Substitutions in a minibinder against a ginger DUF7795 protein

The starting design was an 86-residue minibinder that laid four beta strands against the helices and loops of a DUF7795 domain-containing protein from ginger, Zingiber officinale. Nothing here was measured; every structure and outcome is a prediction.

Target sequence: MELTAEVAVTADTNVQVLNRKLELDRVYSKLGEKITGIFRDYMTKVTEFEELADVGKRFLTGFHRVTAMFRTVELQKTSNNISRIIDANWNEHMKTYVEAGCKQQSQSVQNMYNSHSCVLGLRDNLKNAEALLNELDCLKEDAIAVTEAATKSATALDDSFCEEMLKDISFEEEKEPLPKHPQDTSISEVMLMKIISDMLKLDYAMQKNIVLNLNIGTSVSELEGCCLLWNLHPYIDDDIIHRAWQYVPSHDQSSR

Starting binder sequence: SVDVDIEVKDLVITVTIIDPDGEVTILTFPISPDSDVTVVQEKFGDVTLVFIIFTDKDGDERLAFILIDGKQKEIQVLVQEANANN

Predicted structure:
Amino acid sequence: MELTAEVAVTADTNVQVLNRKLELDRVYSKLGEKITGIFRDYMTKVTEFEELADVGKRFLTGFHRVTAMFRTVELQKTSNNISRIIDANWNEHMKTYVEAGCKQQSQSVQNMYNSHSCVLGLRDNLKNAEALLNELDCLKEDAIAVTEAATKSATALDDSFCEEMLKDISFEEEKEPLPKHPQDTSISEVMLMKIISDMLKLDYAMQKNIVLNLNIGTSVSELEGCCLLWNLHPYIDDDIIHRAWQYVPSHDQSSR
Amino acid sequence: SVDVDIEVKDLVITVTIIDPDGEVTILTFPISPDSDVTVVQEKFGDVTLVFIIFTDKDGDERLAFILIDGKQKEIQVLVQEANANN
Repeated sequence: MELTAEVAVTADTNVQVLNRKLELDRVYSKLGEKITGIFRDYMTKVTEFEELADVGKRFLTGFHRVTAMFRTVELQKTSNNISRIIDANWNEHMKTYVEAGCKQQSQSVQNMYNSHSCVLGLRDNLKNAEALLNELDCLKEDAIAVTEAATKSATALDDSFCEEMLKDISFEEEKEPLPKHPQDTSISEVMLMKIISDMLKLDYAMQKNIVLNLNIGTSVSELEGCCLLWNLHPYIDDDIIHRAWQYVPSHDQSSR
Repeated sequence: SVDVDIEVKDLVITVTIIDPDGEVTILTFPISPDSDVTVVQEKFGDVTLVFIIFTDKDGDERLAFILIDGKQKEIQVLVQEANANN
């Protein structure tokens, strides 16, 4: 009974070793496919975020141009060269009366409206950028969840396998190294999503800080600094973005 | 809609702004006794823009820009030296 049972356990162990190796290969292959699919969608959304940053730059440049022209003309005529903002109690009751009159004053009002319209466009751009960041975070978390599920499956297989293998070490010598490349690629893709999400959040925080502080009284020199900072993208590491694109399988690599 | 009332009394320009929710904002600009006051107002949808040309209490010509966005519930004010080329 014992002798027969140990022989049967050893033969059953050999079959289970082969079956578990095949299942492990299947788990890691499926993980690789899922992660690469998520990563492609993620990088598409990164491109959309970059396009929104370009749209925002155009609105900010427009605001700067209109404000610089308007403020420069006013400053050149001012001998005391003092501009001020009178901050009054908000939420007061009113009636409207207009003296139509001077074309010059109407043009100045139109320019102020145009600059305000740029700020409204920038605020809408921030809203869209925030929505994209949330979508990017969802894709990243999906990839993490898929990786964790595959790791659990692989660990369950390995734990059973390791216990059987420790009883019979002679089987371990046999063979070929495990194929590790699919899980290494998936780990790199998940890490890139984490790093890129952090970079884009910092870039967004910079954009938000600029936009929330814009108004009709913002100085021309402050606007010059805002435009330079926006265009610089100081929290974006282009090498990281470039490396991320190398992981995207593409029917064409011609443009990226 | 936003209501704007502008009154000059006792050497002060008083701008009273009522937003669509009935909230009231009052802006004041002291003027010299000899000040001419010019008011221009235009509406662009939910945005009302007012500018006022006046001589302040120190004798300097001033231009006040008032931007009222009824939808965003914002009021912005900028006061500058007036354009001497008038």

The binder's F44, V47, L49, F51 and I53 lay along the target helix carrying Q105, V109, Q110 and Y113. Beside them, binder F65, L67 and L78 covered target F70, M112, H116, I216 and G217. Binder E42, D69 and Q76 made hydrogen bonds to target S106, H116 and the I216 backbone, respectively, and binder E74 formed a salt bridge with target R123.

The first mutant combined I18->T + V24->E + V77->T, and its predicted binding outcome was a large loss against the parent, meaning the best design so far. Binder I18 and V24 had made no consistent target contact, and V77 had only grazed target I216, yet the mutant had no reliable pose. The contacts did not explain this, though making three hydrophobic strand residues more polar may have disturbed the fold.

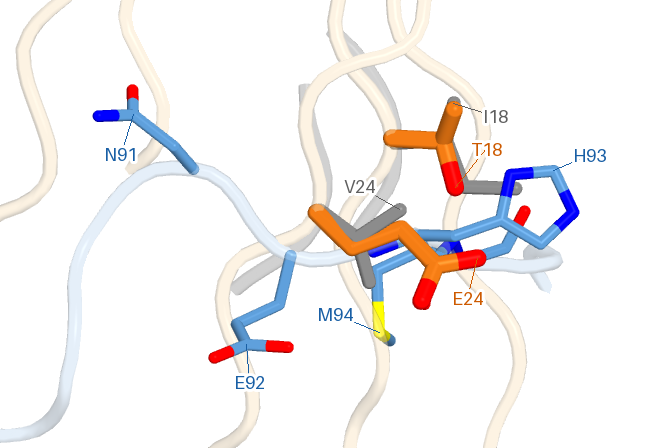
V24->E and I18->T are laid onto the parent's pose near target N91, E92, H93 and M94, with old side chains gray, new ones orange and target residues blue. Throughout, dashed lines are the polar contacts of just the one model drawn; some don't hold up in repeat predictions, and the text doesn't count them.

With V47->A on the binder, predicted affinity decreased sharply. The valine, on strand 5, had rested against target Y113, and the mutant could not be placed with confidence. Alanine was probably too short to cover that aromatic ring.

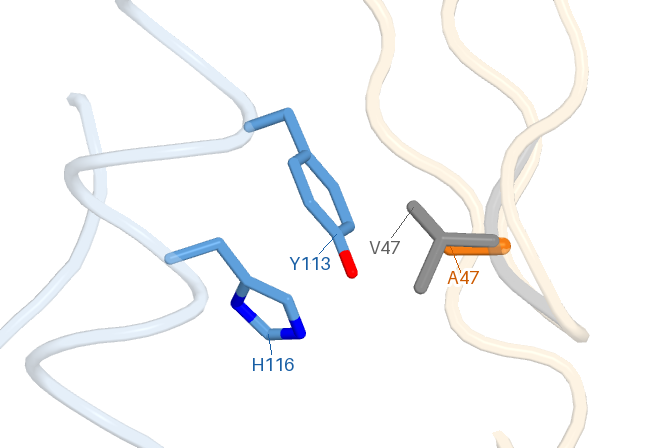
V47->A is laid onto the parent's pose beside target Y113 and H116.

With L63->V in place, the binder was predicted to bind better, and this mutant became the parent. The leucine, on strand 6, had only brushed target E74, and valine made no lasting contact. However, the pose shifted and binder F44 gained packing against target V109. The benefit may have been indirect, with a compact, strand-favoring residue letting the sheet settle differently.

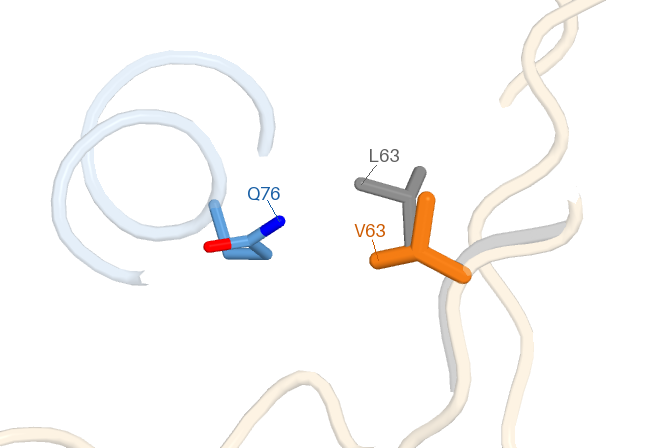
L63->V is shown near target Q76, with the old binder laid onto the new pose.

Modelled affinity following L78->M decreased relative to the parent. At this strand 7 position, both side chains lay against target R71, I216 and G217. The pose moved and added a salt bridge from binder E61 to target K77, so the contacts offered no clear reason for the loss. Flexible methionine may have cost more to hold still than leucine.

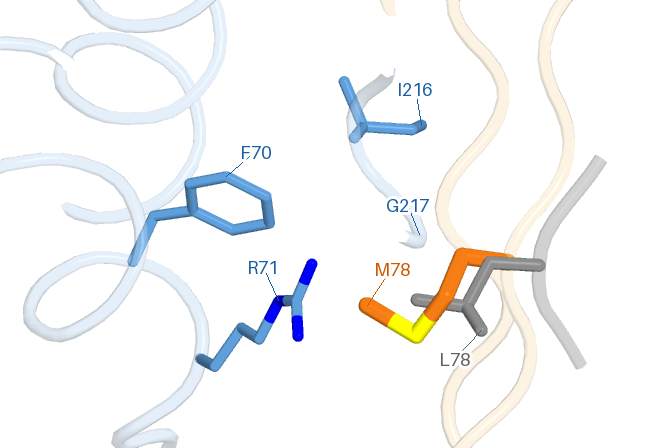
L78->M is shown with target F70, R71, I216 and G217.

The computed outcome for S1->G + F44->K + A82->V, all in binder loops, was a large loss. S1 had made no steady contact and A82 had skimmed target V73 and Q76, whereas F44 had pressed against target V109, Q110 and Y113. No convincing pose remained. Trading that ring for a charge was a likely cause, but the three effects could not be separated.

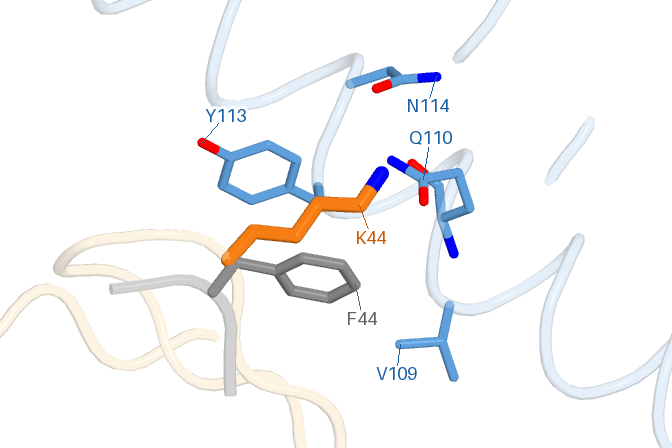
F44->K is laid onto the parent's pose near target V109, Q110, Y113 and N114.

With F44->L on the binder, predicted affinity roughly matched that of the parent, which was retained. Leucine kept the contact with target Y113 but gave up V109 and Q110. In the shifted pose, binder F51 reached target L75 and binder E61 paired with target K77, while binder V40 left target Q105. A smaller hydrophobic residue apparently sufficed, perhaps helped by those new contacts.

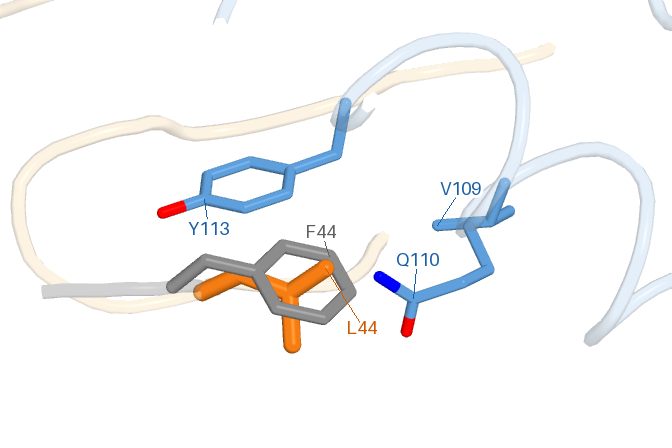
F44->L is shown with target V109, Q110 and Y113.

Carrying F44->E, the binder was expected to bind far worse. No dependable pose replaced the one in which phenylalanine had covered target V109, Q110 and Y113. Since leucine was tolerated, the likely problem was burying a charge against a largely nonpolar patch, which would also fit the lysine-containing mutant.

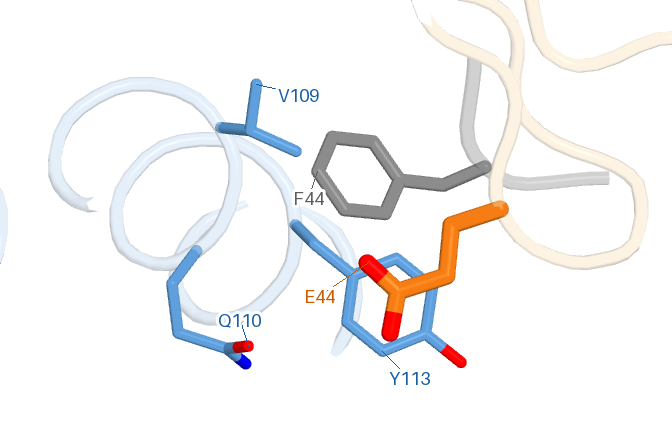
F44->E is shown with target V109, Q110 and Y113.

Computed affinity following E42->L fell steeply. This strand 4 glutamate had touched target V109 in the parent and hydrogen-bonded to target S106 in the starting design. The mutant had no well-defined placement. Leucine can pack but its side chain cannot hydrogen-bond, so this spot may have needed a polar tip.

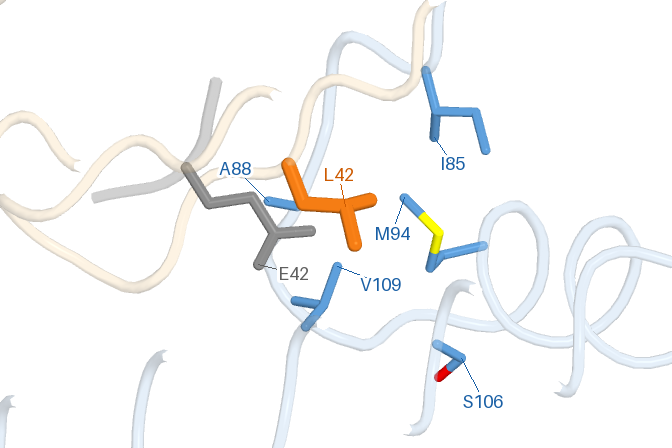
E42->L is shown with target I85, A88, M94, S106 and V109.

For F51->T, the predicted result was a large loss. The phenylalanine, on strand 5, had leaned on target V109, and with threonine the binder's position became uncertain. Threonine generally suits strands, but it may have been too short to reach the helix.

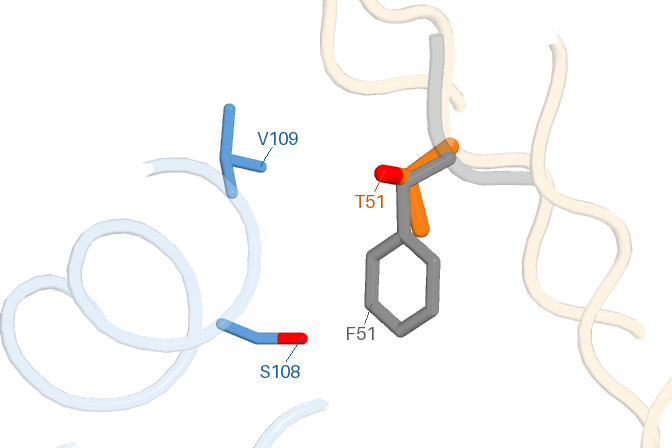
F51->T is laid onto the parent's pose beside target S108 and V109.

With F65->P on the binder, modelled affinity dropped far below the parent's. From strand 6, the ring had bridged target F70 and M112, and the mutant lacked a credible pose. Proline removed both the ring and a backbone hydrogen-bond donor, so it could have harmed the interface, the sheet or both.

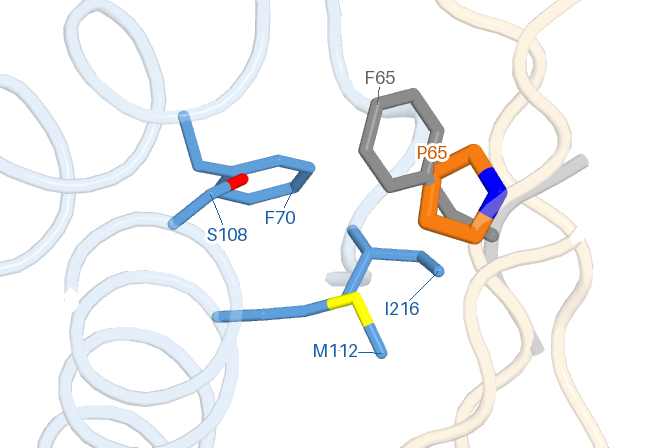
F65->P is laid onto the parent's pose among target F70, S108, M112 and I216.

With N83->D in place, the binder was predicted to bind worse. This loop residue near the C terminus lost its glancing contact with target V73, and the pose shifted, pairing binder E61 with target K77. These small changes did not account for the decline.

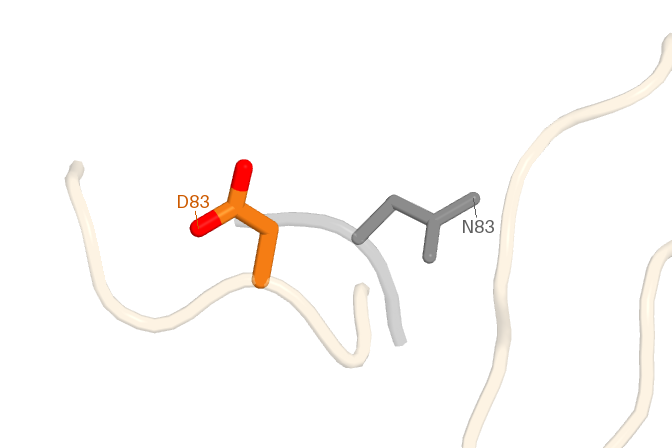
N83->D is shown with no target residue close enough to draw.

Predicted affinity following F51->Q increased, and this mutant, which also carried L63->V, became the parent. Where phenylalanine had packed against target V109, glutamine only lightly touched S108 and V109, so the contacts alone did not explain the gain. Glutamine reaches farther than threonine and may have offered a suitable polar group near the target serine.

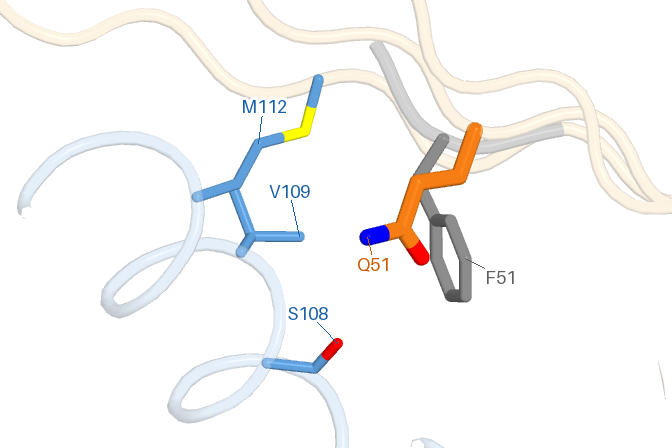
F51->Q is shown with target S108, V109 and M112.

The modelled outcome for V40->M + L49->Y + E74->K was a large loss. Binder V40 had contacted target Q105, binder L49 had nestled among target V109, M112 and Y113, and binder E74 had paired with target R123. No reliable pose emerged. Larger side chains may have crowded the helix, and lysine may have repelled the arginine, but no single substitution could be blamed.

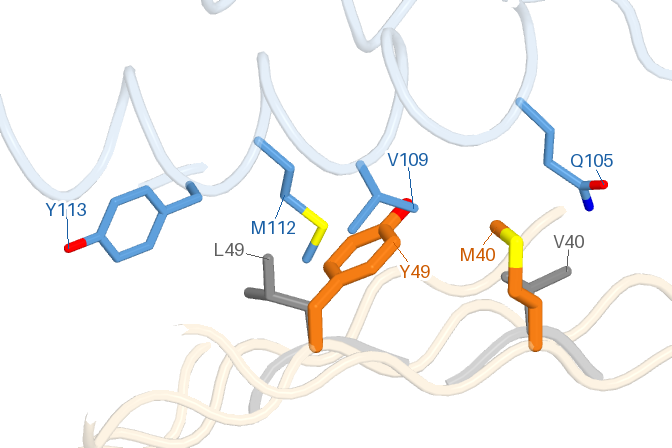
L49->Y and V40->M are laid onto the parent's pose near target Q105, V109, M112 and Y113.

With E74->D on the binder, computed affinity decreased greatly. The strand 7 glutamate had formed the salt bridge with target R123, and the mutant could not be confidently positioned. Aspartate keeps the charge but is one methylene shorter, suggesting that reach mattered here.

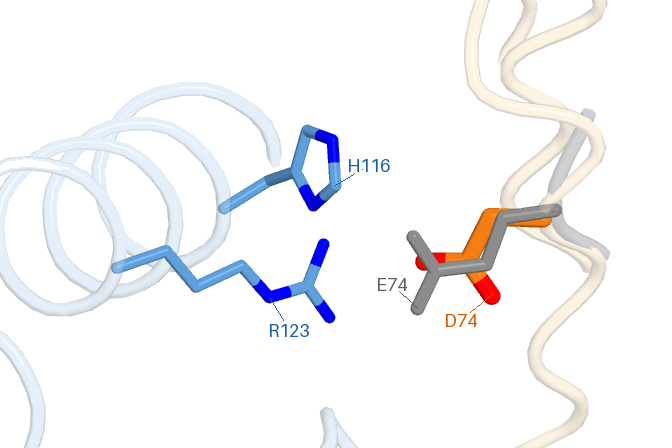
E74->D is laid onto the parent's pose beside target H116 and R123.

Carrying T38->I + L49->P + I53->F, the binder was expected to bind better, and all three substitutions were kept. On strand 4, isoleucine met target N80, where threonine had made no regular contact. On strand 5, proline retained target V109 and M112 but lost Y113, while phenylalanine kept target L75 and added V73 and Q105. Binder Q51 now settled against target V109 and M112, although binder E42 and Q80 lost their packing with target V109 and R71, respectively. Broader coverage may have outweighed those losses, but the credit belonged to the combination.

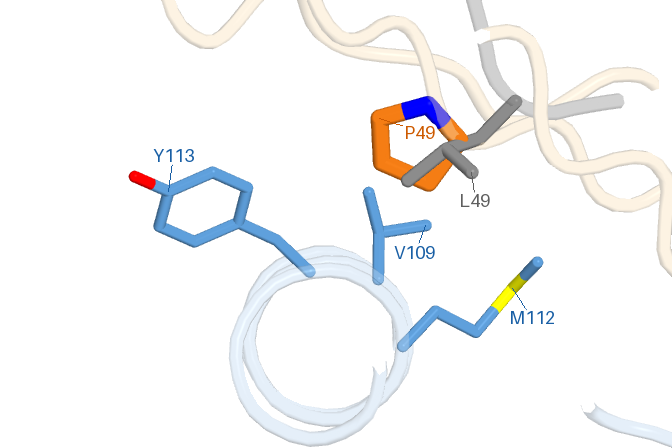
L49->P is shown with target V109, M112 and Y113.

That mutant was the best design overall. It carried T38->I + L49->P + F51->Q + I53->F + L63->V and was predicted to bind far better than the start, with a confidently modelled interface.

Final binder sequence: SVDVDIEVKDLVITVTIIDPDGEVTILTFPISPDSDVIVVQEKFGDVTPVQIFFTDKDGDERVAFILIDGKQKEIQVLVQEANANN

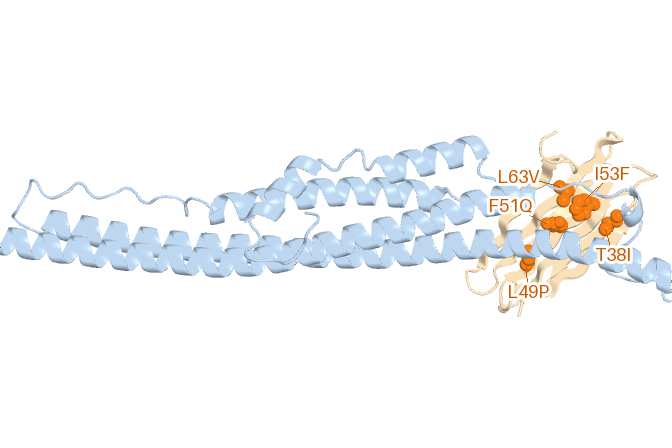
The final complex is shown with the target pale blue, the binder pale orange and side chains that differ from the start as orange spheres.

Against this target, the predictions favored a mostly hydrophobic sheet face over the helix bearing V109, M112 and Y113. On the binder, that meant phenylalanine or leucine at 44, valine over alanine at 47 and phenylalanine at 65, with leucine over methionine at 78 beside target I216. Binder I38, P49 and F53 were favored as a set, and valine at 63 helped without a steady contact of its own.

The favored polar residues were long ones: binder E42 and Q51, which hydrogen-bonded to target S106 and S108 in the final model, and binder E74, paired with target R123. Binder D69 and Q76 kept their hydrogen bonds but were never varied. The predictions argued against a charge at binder position 44, leucine at 42, threonine at 51, proline at 65 and a shorter acid at 74.